# Tuning a minibinder against glycine cleavage system H protein

The target is glycine cleavage system H protein from Pancrustacea, the lipoyl-bearing carrier in glycine breakdown.

Target sequence: MAFKYSDKHEWVKLEGNVGTIGITHYAQDALGDVVFAQLPDVGTVIGSQDECGALESVKAASELFSPVSGKVVEKNSAVEESPGLINQSCYDKGWLFKLELADASELEKLMDEKTYEDFCKTDAH

Its site spans strands bearing Val35, Phe36, Ala54, Glu56 and Glu63, a loop from Val58 to Ala60, and neighbouring acidic residues. The binder has 63 residues and meets this surface with two helices.

Starting binder sequence: SEEIRRQYQEQIDDLMEQMRLEMQALHKAYKGLSLREQRAIAEVAAAPFREAIARLKELKAAQ

All structures and binding effects described here are predictions, not measurements.

## 1. Lys57→Gln

Q: Would Lys57→Gln be considered an affinity-maturing change?

A: No, predicted affinity stays about flat. Lys57, on the binder's second helix, forms a salt bridge with target Asp33, whereas glutamine finds no lasting partner. That bridge appears to contribute little. The starting design remains the running best.

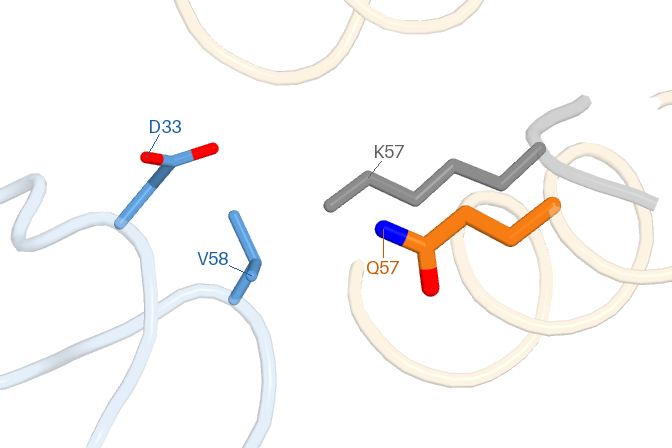
Lys57→Gln beside target Asp33 and Val58, with the old side chain gray, the new one orange and target residues blue. These views use one predicted model apiece and draw its polar contacts as dashes; some don't hold up in repeat predictions, and the text doesn't count them.

## 2. Arg20→His

Q: Could Arg20→His cost the binder some of its grip on the target?

A: No, the modelled grip tightens. Arg20, on the first helix, simply rests against target Val35. Histidine hydrogen-bonds to the backbone of target Val35 and Glu81 and lies against Pro83. Its compact polar ring seems to suit these backbone groups, even though binder His27 loses a hydrogen bond to target Gln38. This mutant becomes the running best.

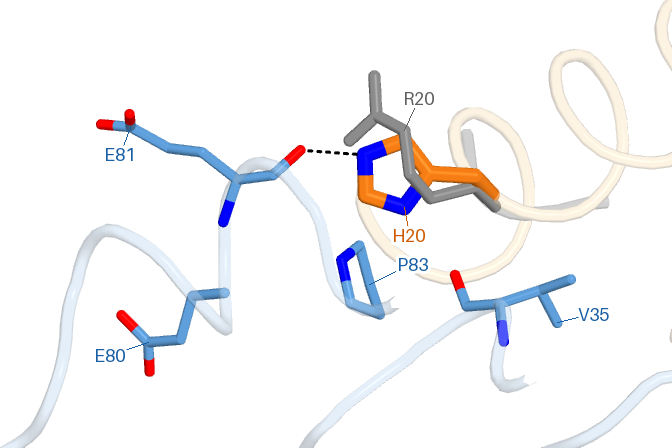
Arg20→His with target Val35, Glu80, Glu81 and Pro83.

## 3. Arg50→Phe

Q: Does Arg50→Phe favour or disfavour binding?

A: It strongly disfavours predicted binding. From the second helix, Arg50 pairs with target Glu56, hydrogen-bonds to the backbone of Ser57 and Ala60, and lies along Val58, Lys59 and Ala60. Phenylalanine touches only target Val58 and Lys59 and cannot donate hydrogen bonds, which probably explains the loss. A new hydrogen bond between binder His27 and target Glu56 does not compensate.

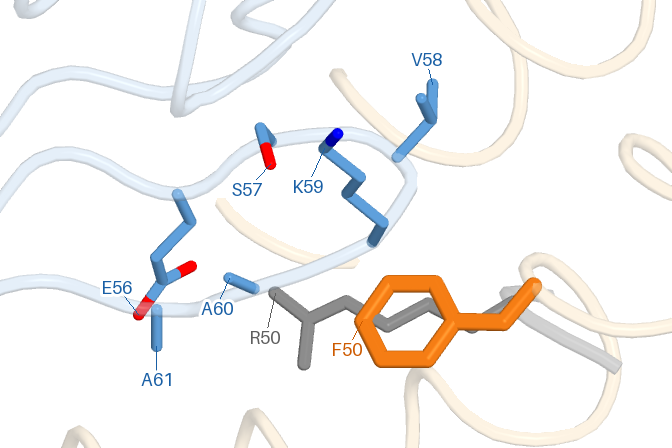
Arg50→Phe with the target stretch from Glu56 to Ala61.

## 4. Arg39→Ala

Q: Would Arg39→Ala mature the binder's affinity?

A: No, it sharply erodes computed affinity. Arg39, on the second helix, forms salt bridges with target Glu51 and Glu63. Alanine makes no stable contact, so its methyl group is presumably too short to reach this part of the site.

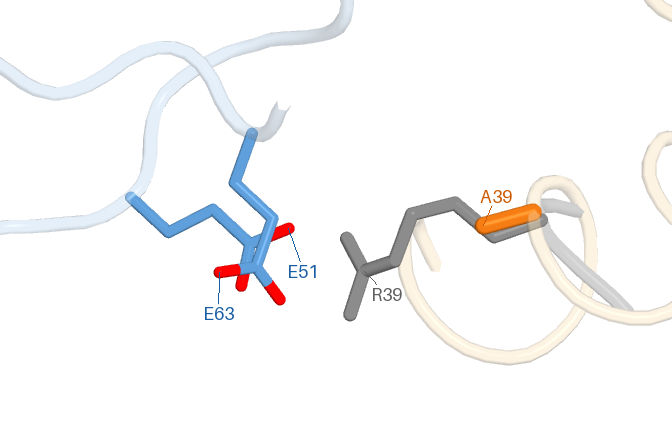
Arg39→Ala with target Glu51 and Glu63.

## 5. His20→Ile

Q: Could His20→Ile weaken the binder's hold?

A: Yes, the predicted hold loosens greatly. Isoleucine touches target Val35 but gives up the backbone hydrogen bonds and the contact with Pro83. Elsewhere, binder Met16 leaves target Val35, while binder Leu35 meets target Gln38. A branched, nonpolar side chain apparently cannot replace the ring's shape and polarity, and His20 stays.

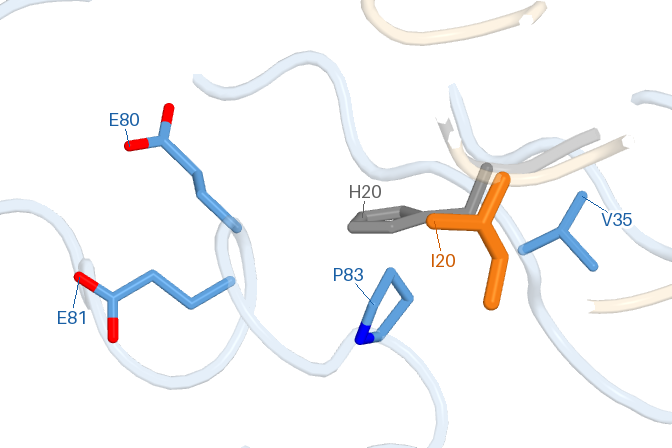
His20→Ile with target Val35, Glu80, Glu81 and Pro83.

## 6. Arg50→Gln

Q: Is Arg50→Gln favourable or unfavourable for binding?

A: It is predicted to be unfavourable. Glutamine keeps a hydrogen bond to the backbone of target Ser57 and still touches Val58 and Lys59, but loses Ala60 and the Glu56 salt bridge. The surviving hydrogen bond may be why it suffers less than phenylalanine.

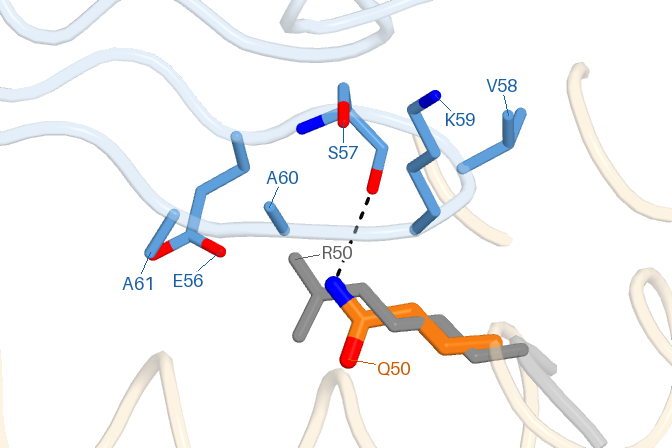
Arg50→Gln with the target stretch from Glu56 to Ala61.

## 7. Arg39→Met

Q: Would Arg39→Met count as an affinity-maturing mutation?

A: Yes, it matures predicted affinity. The salt bridges to target Glu51 and Glu63 give way to packing against Ala54, Ala61 and Glu63. Binder His27 now touches and hydrogen-bonds to target Glu56, which loses its bridge to binder Arg50, and binder Leu35 reaches target Ala54.

Set beside the alanine mutant, this suggests that position 39 needs a long side chain that fits the surface, and that charge is optional. Met39 joins His20 in the running best.

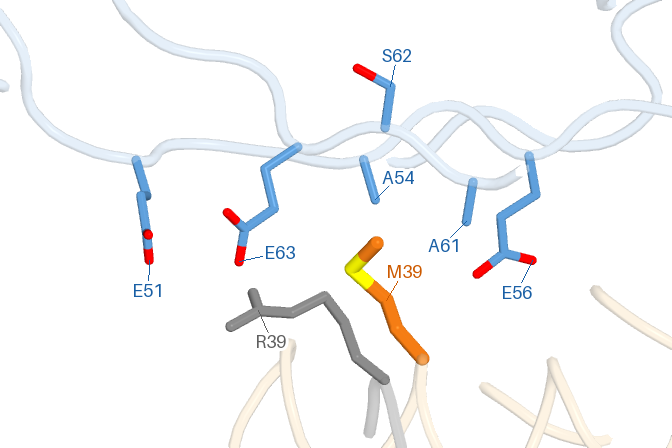
Arg39→Met with target Glu51, Ala54, Ala61 and Glu63.

## 8. His27→Glu

Q: Could His27→Glu cost the binder some grip?

A: Yes, the computed grip loosens severely. His27, on the first helix, sits against target Phe36 and hydrogen-bonds to Glu56. The glutamate mutant cannot be placed reliably on the target, so its contacts offer no explanation. Repulsion from target Glu56 is a plausible cause.

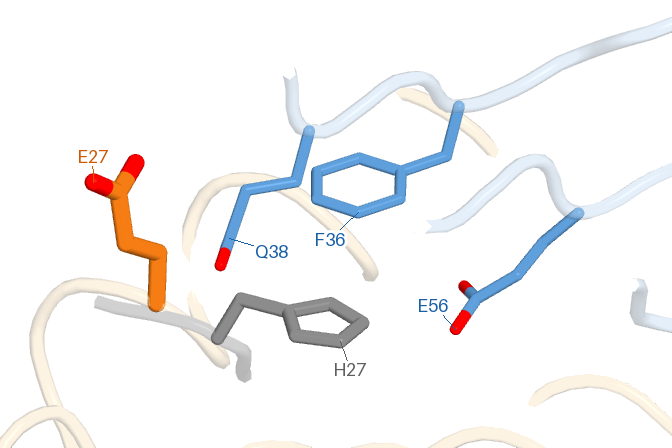
His27→Glu, with the mutant laid onto the earlier design's pose beside target Phe36, Gln38 and Glu56.

## 9. Arg50→Lys

Q: Does Arg50→Lys favour or disfavour binding to the target?

A: It disfavours modelled binding. Lysine retains the positive charge and the contacts with target Val58 and Lys59, but no longer touches Ala60 or hydrogen-bonds to the backbone. Charge alone seems insufficient: arginine's broad guanidinium group can span separate backbone carbonyls more readily than a single amine can.

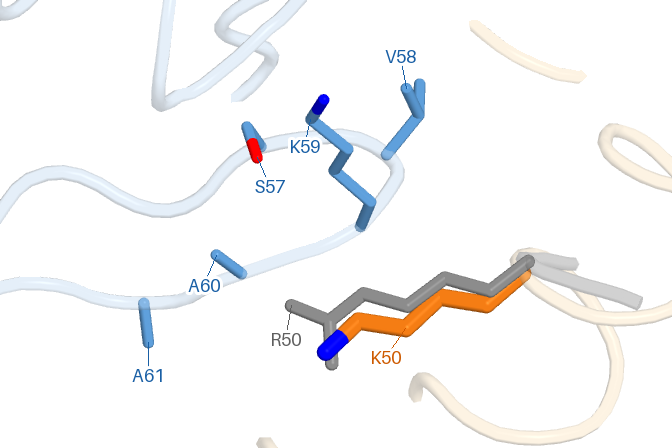
Arg50→Lys with the target stretch from Ser57 to Ala61.

## 10. Arg50→Val

Q: Is Arg50→Val an affinity-maturing change?

A: No, predicted affinity falls steeply. Of arginine's partners, valine reaches only target Val58, and binder Met16 loses its own contact with that residue. Valine is probably too short to follow the loop, and its side chain offers the backbone no hydrogen bonds.

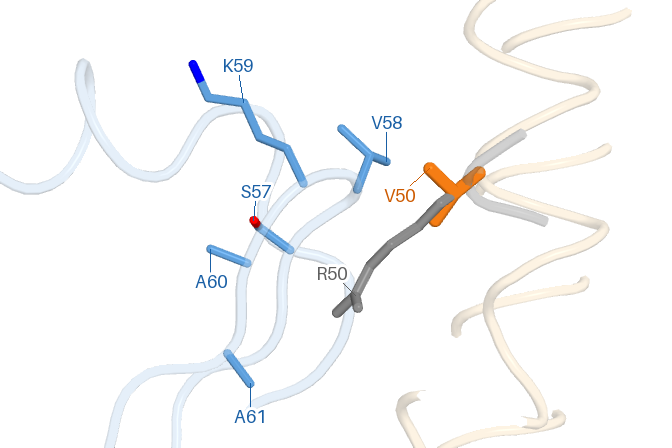
Arg50→Val with the target stretch from Ser57 to Ala61.

## 11. Gln24→Ile

Q: Might Gln24→Ile loosen the binder's grip?

A: No, the expected grip stays much as before. At this first-helix position, glutamine and isoleucine both lean on target Phe36. The extra hydrophobicity brings no new partner, which may be why little changes. The running best keeps Gln24.

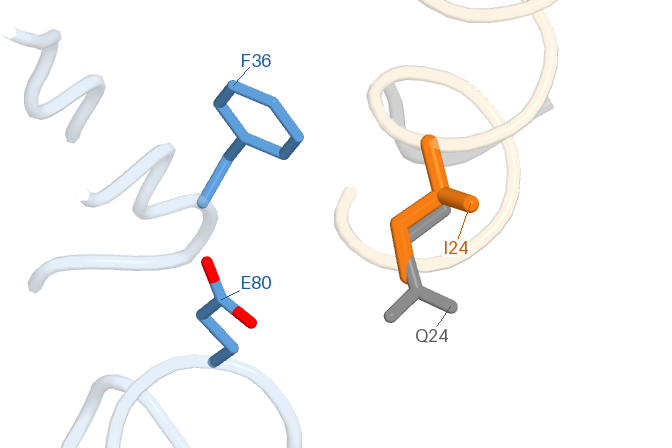
Gln24→Ile with target Phe36 and Glu80.

## 12. His27→Asp

Q: Does His27→Asp help or hinder binding?

A: It greatly hinders predicted binding. The binder adopts a different pose, in which residue 27 leaves target Phe36 and Glu56 to touch Gly43 and form a salt bridge with Lys71. Together with the glutamate mutant, this suggests that the original site tolerates a negative charge poorly so near target Glu56.

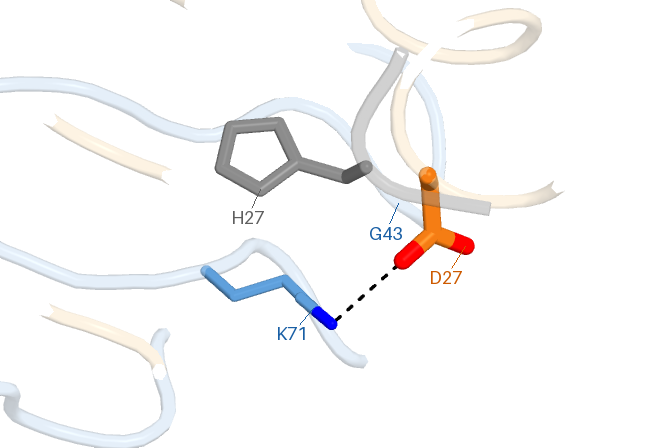
His27→Asp, with the old binder laid onto the new pose beside target Gly43 and Lys71.

## 13. Arg50→Tyr

Q: Would Arg50→Tyr mature affinity?

A: No, it badly erodes computed affinity. No dependable pose emerges, so tyrosine's contacts are unknown. By analogy with phenylalanine, a rigid ring probably cannot reproduce arginine's bonds to the backbone of target Ser57 and Ala60, even with a hydroxyl group.

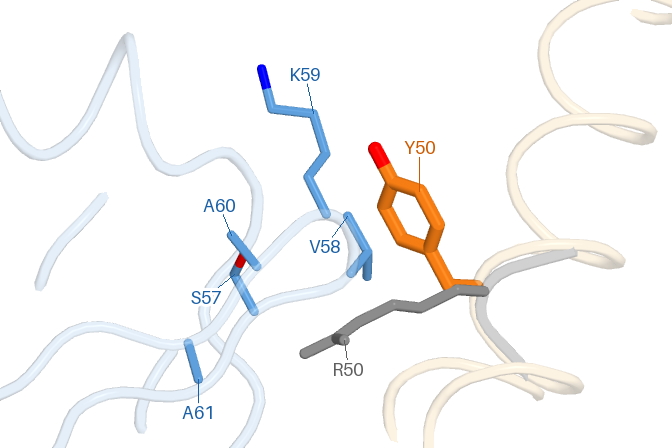
Arg50→Tyr, with the mutant laid onto the earlier design's pose beside target Ser57 to Ala61.

## 14. Met39→Thr

Q: Could Met39→Thr cost the binder some of its hold?

A: Yes, the modelled hold becomes far looser. Methionine's packing against target Ala54, Ala61 and Glu63 disappears, threonine finds no consistent partner, and the binder shifts on the target. As with alanine, insufficient reach is the likely problem.

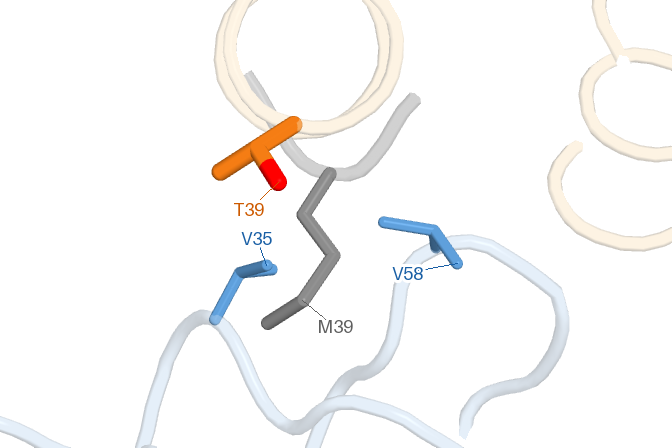
Met39→Thr, with the old binder laid onto the new pose beside target Val35 and Val58.

## 15. Arg50→Ile

Q: Is binding favoured or disfavoured by Arg50→Ile?

A: It is heavily disfavoured in the prediction. Isoleucine touches only target Val58 and makes none of arginine's hydrogen bonds. Binder Met16 also loses target Val35 and Val58, and binder Ile53 loses target Val58. Arg50 may therefore help seat the neighbouring hydrophobic side chains.

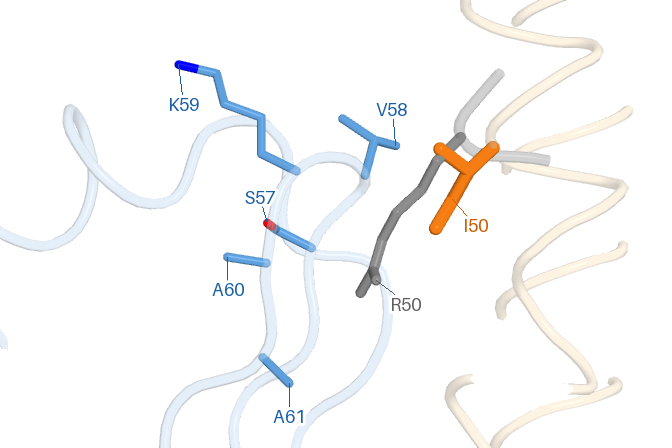
Arg50→Ile with the target stretch from Ser57 to Ala61.

## 16. His27→Tyr

Q: Would His27→Tyr be considered affinity-maturing?

A: Yes, predicted affinity improves. Tyrosine preserves histidine's contacts with target Phe36 and Glu56, including the hydrogen bond, and extends to Gln38 and Ala54. The larger, neutral ring seems to cover more of the strands while still offering a donor to the carboxylate.

Elsewhere, binder Met23 gains contact with target Glu56, and binder Lys31 and Arg50 form salt bridges with target Asp41 and Glu56, respectively. Binder His20 loses its bond to target Glu81, and binder Leu35 leaves target Ala54. This mutant becomes the running best.

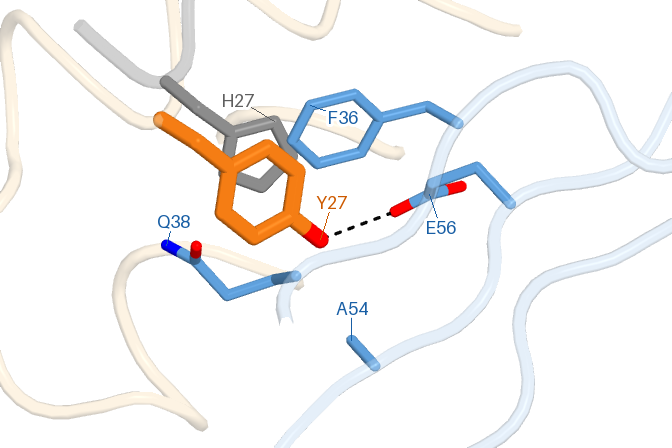
His27→Tyr with target Phe36, Gln38, Ala54 and Glu56.

## What this target wants from a binder

The overall best carries Arg20→His + His27→Tyr + Arg39→Met. It is predicted to bind far better than the starting design, and its interface is modelled with confidence.

Final binder sequence: SEEIRRQYQEQIDDLMEQMHLEMQALYKAYKGLSLREQMAIAEVAAAPFREAIARLKELKAAQ

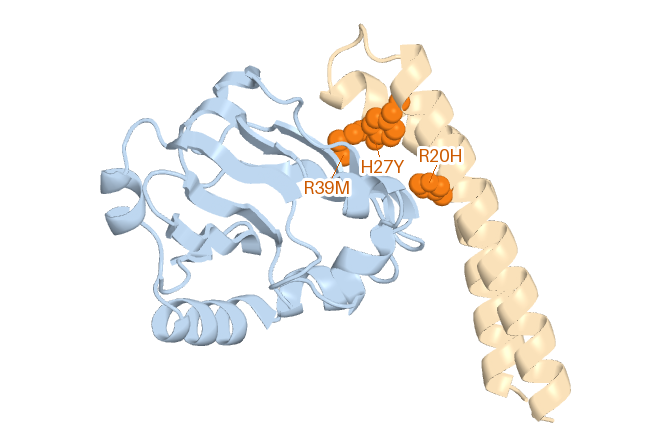
The whole final complex, with the target pale blue, the binder pale orange and the side chains that differ from the start as orange spheres.

The predictions favour an interface carried by four binder positions. Position 50 needs arginine, which follows the target loop and bonds to the backbone of Ser57 and Ala60; every replacement tried falls short, even lysine. Position 39 favours a long, flexible side chain, with methionine fitting against target Ala54, Ala61 and Glu63. Position 27 favours an aromatic hydrogen-bond donor, especially tyrosine, beside target Phe36 and Glu56. Position 20 favours histidine's polar ring near the target's Val35 backbone and Pro83.

Binder positions 24 and 57 each tolerate the one substitution tried. The predictions argue against acidic residues at 27, short side chains at 39, isoleucine at 20, and above all aromatic or branched nonpolar residues among the replacements at 50. Although the site is acidic, they suggest choosing side chains for reach, packing and hydrogen bonds ahead of positive charge alone.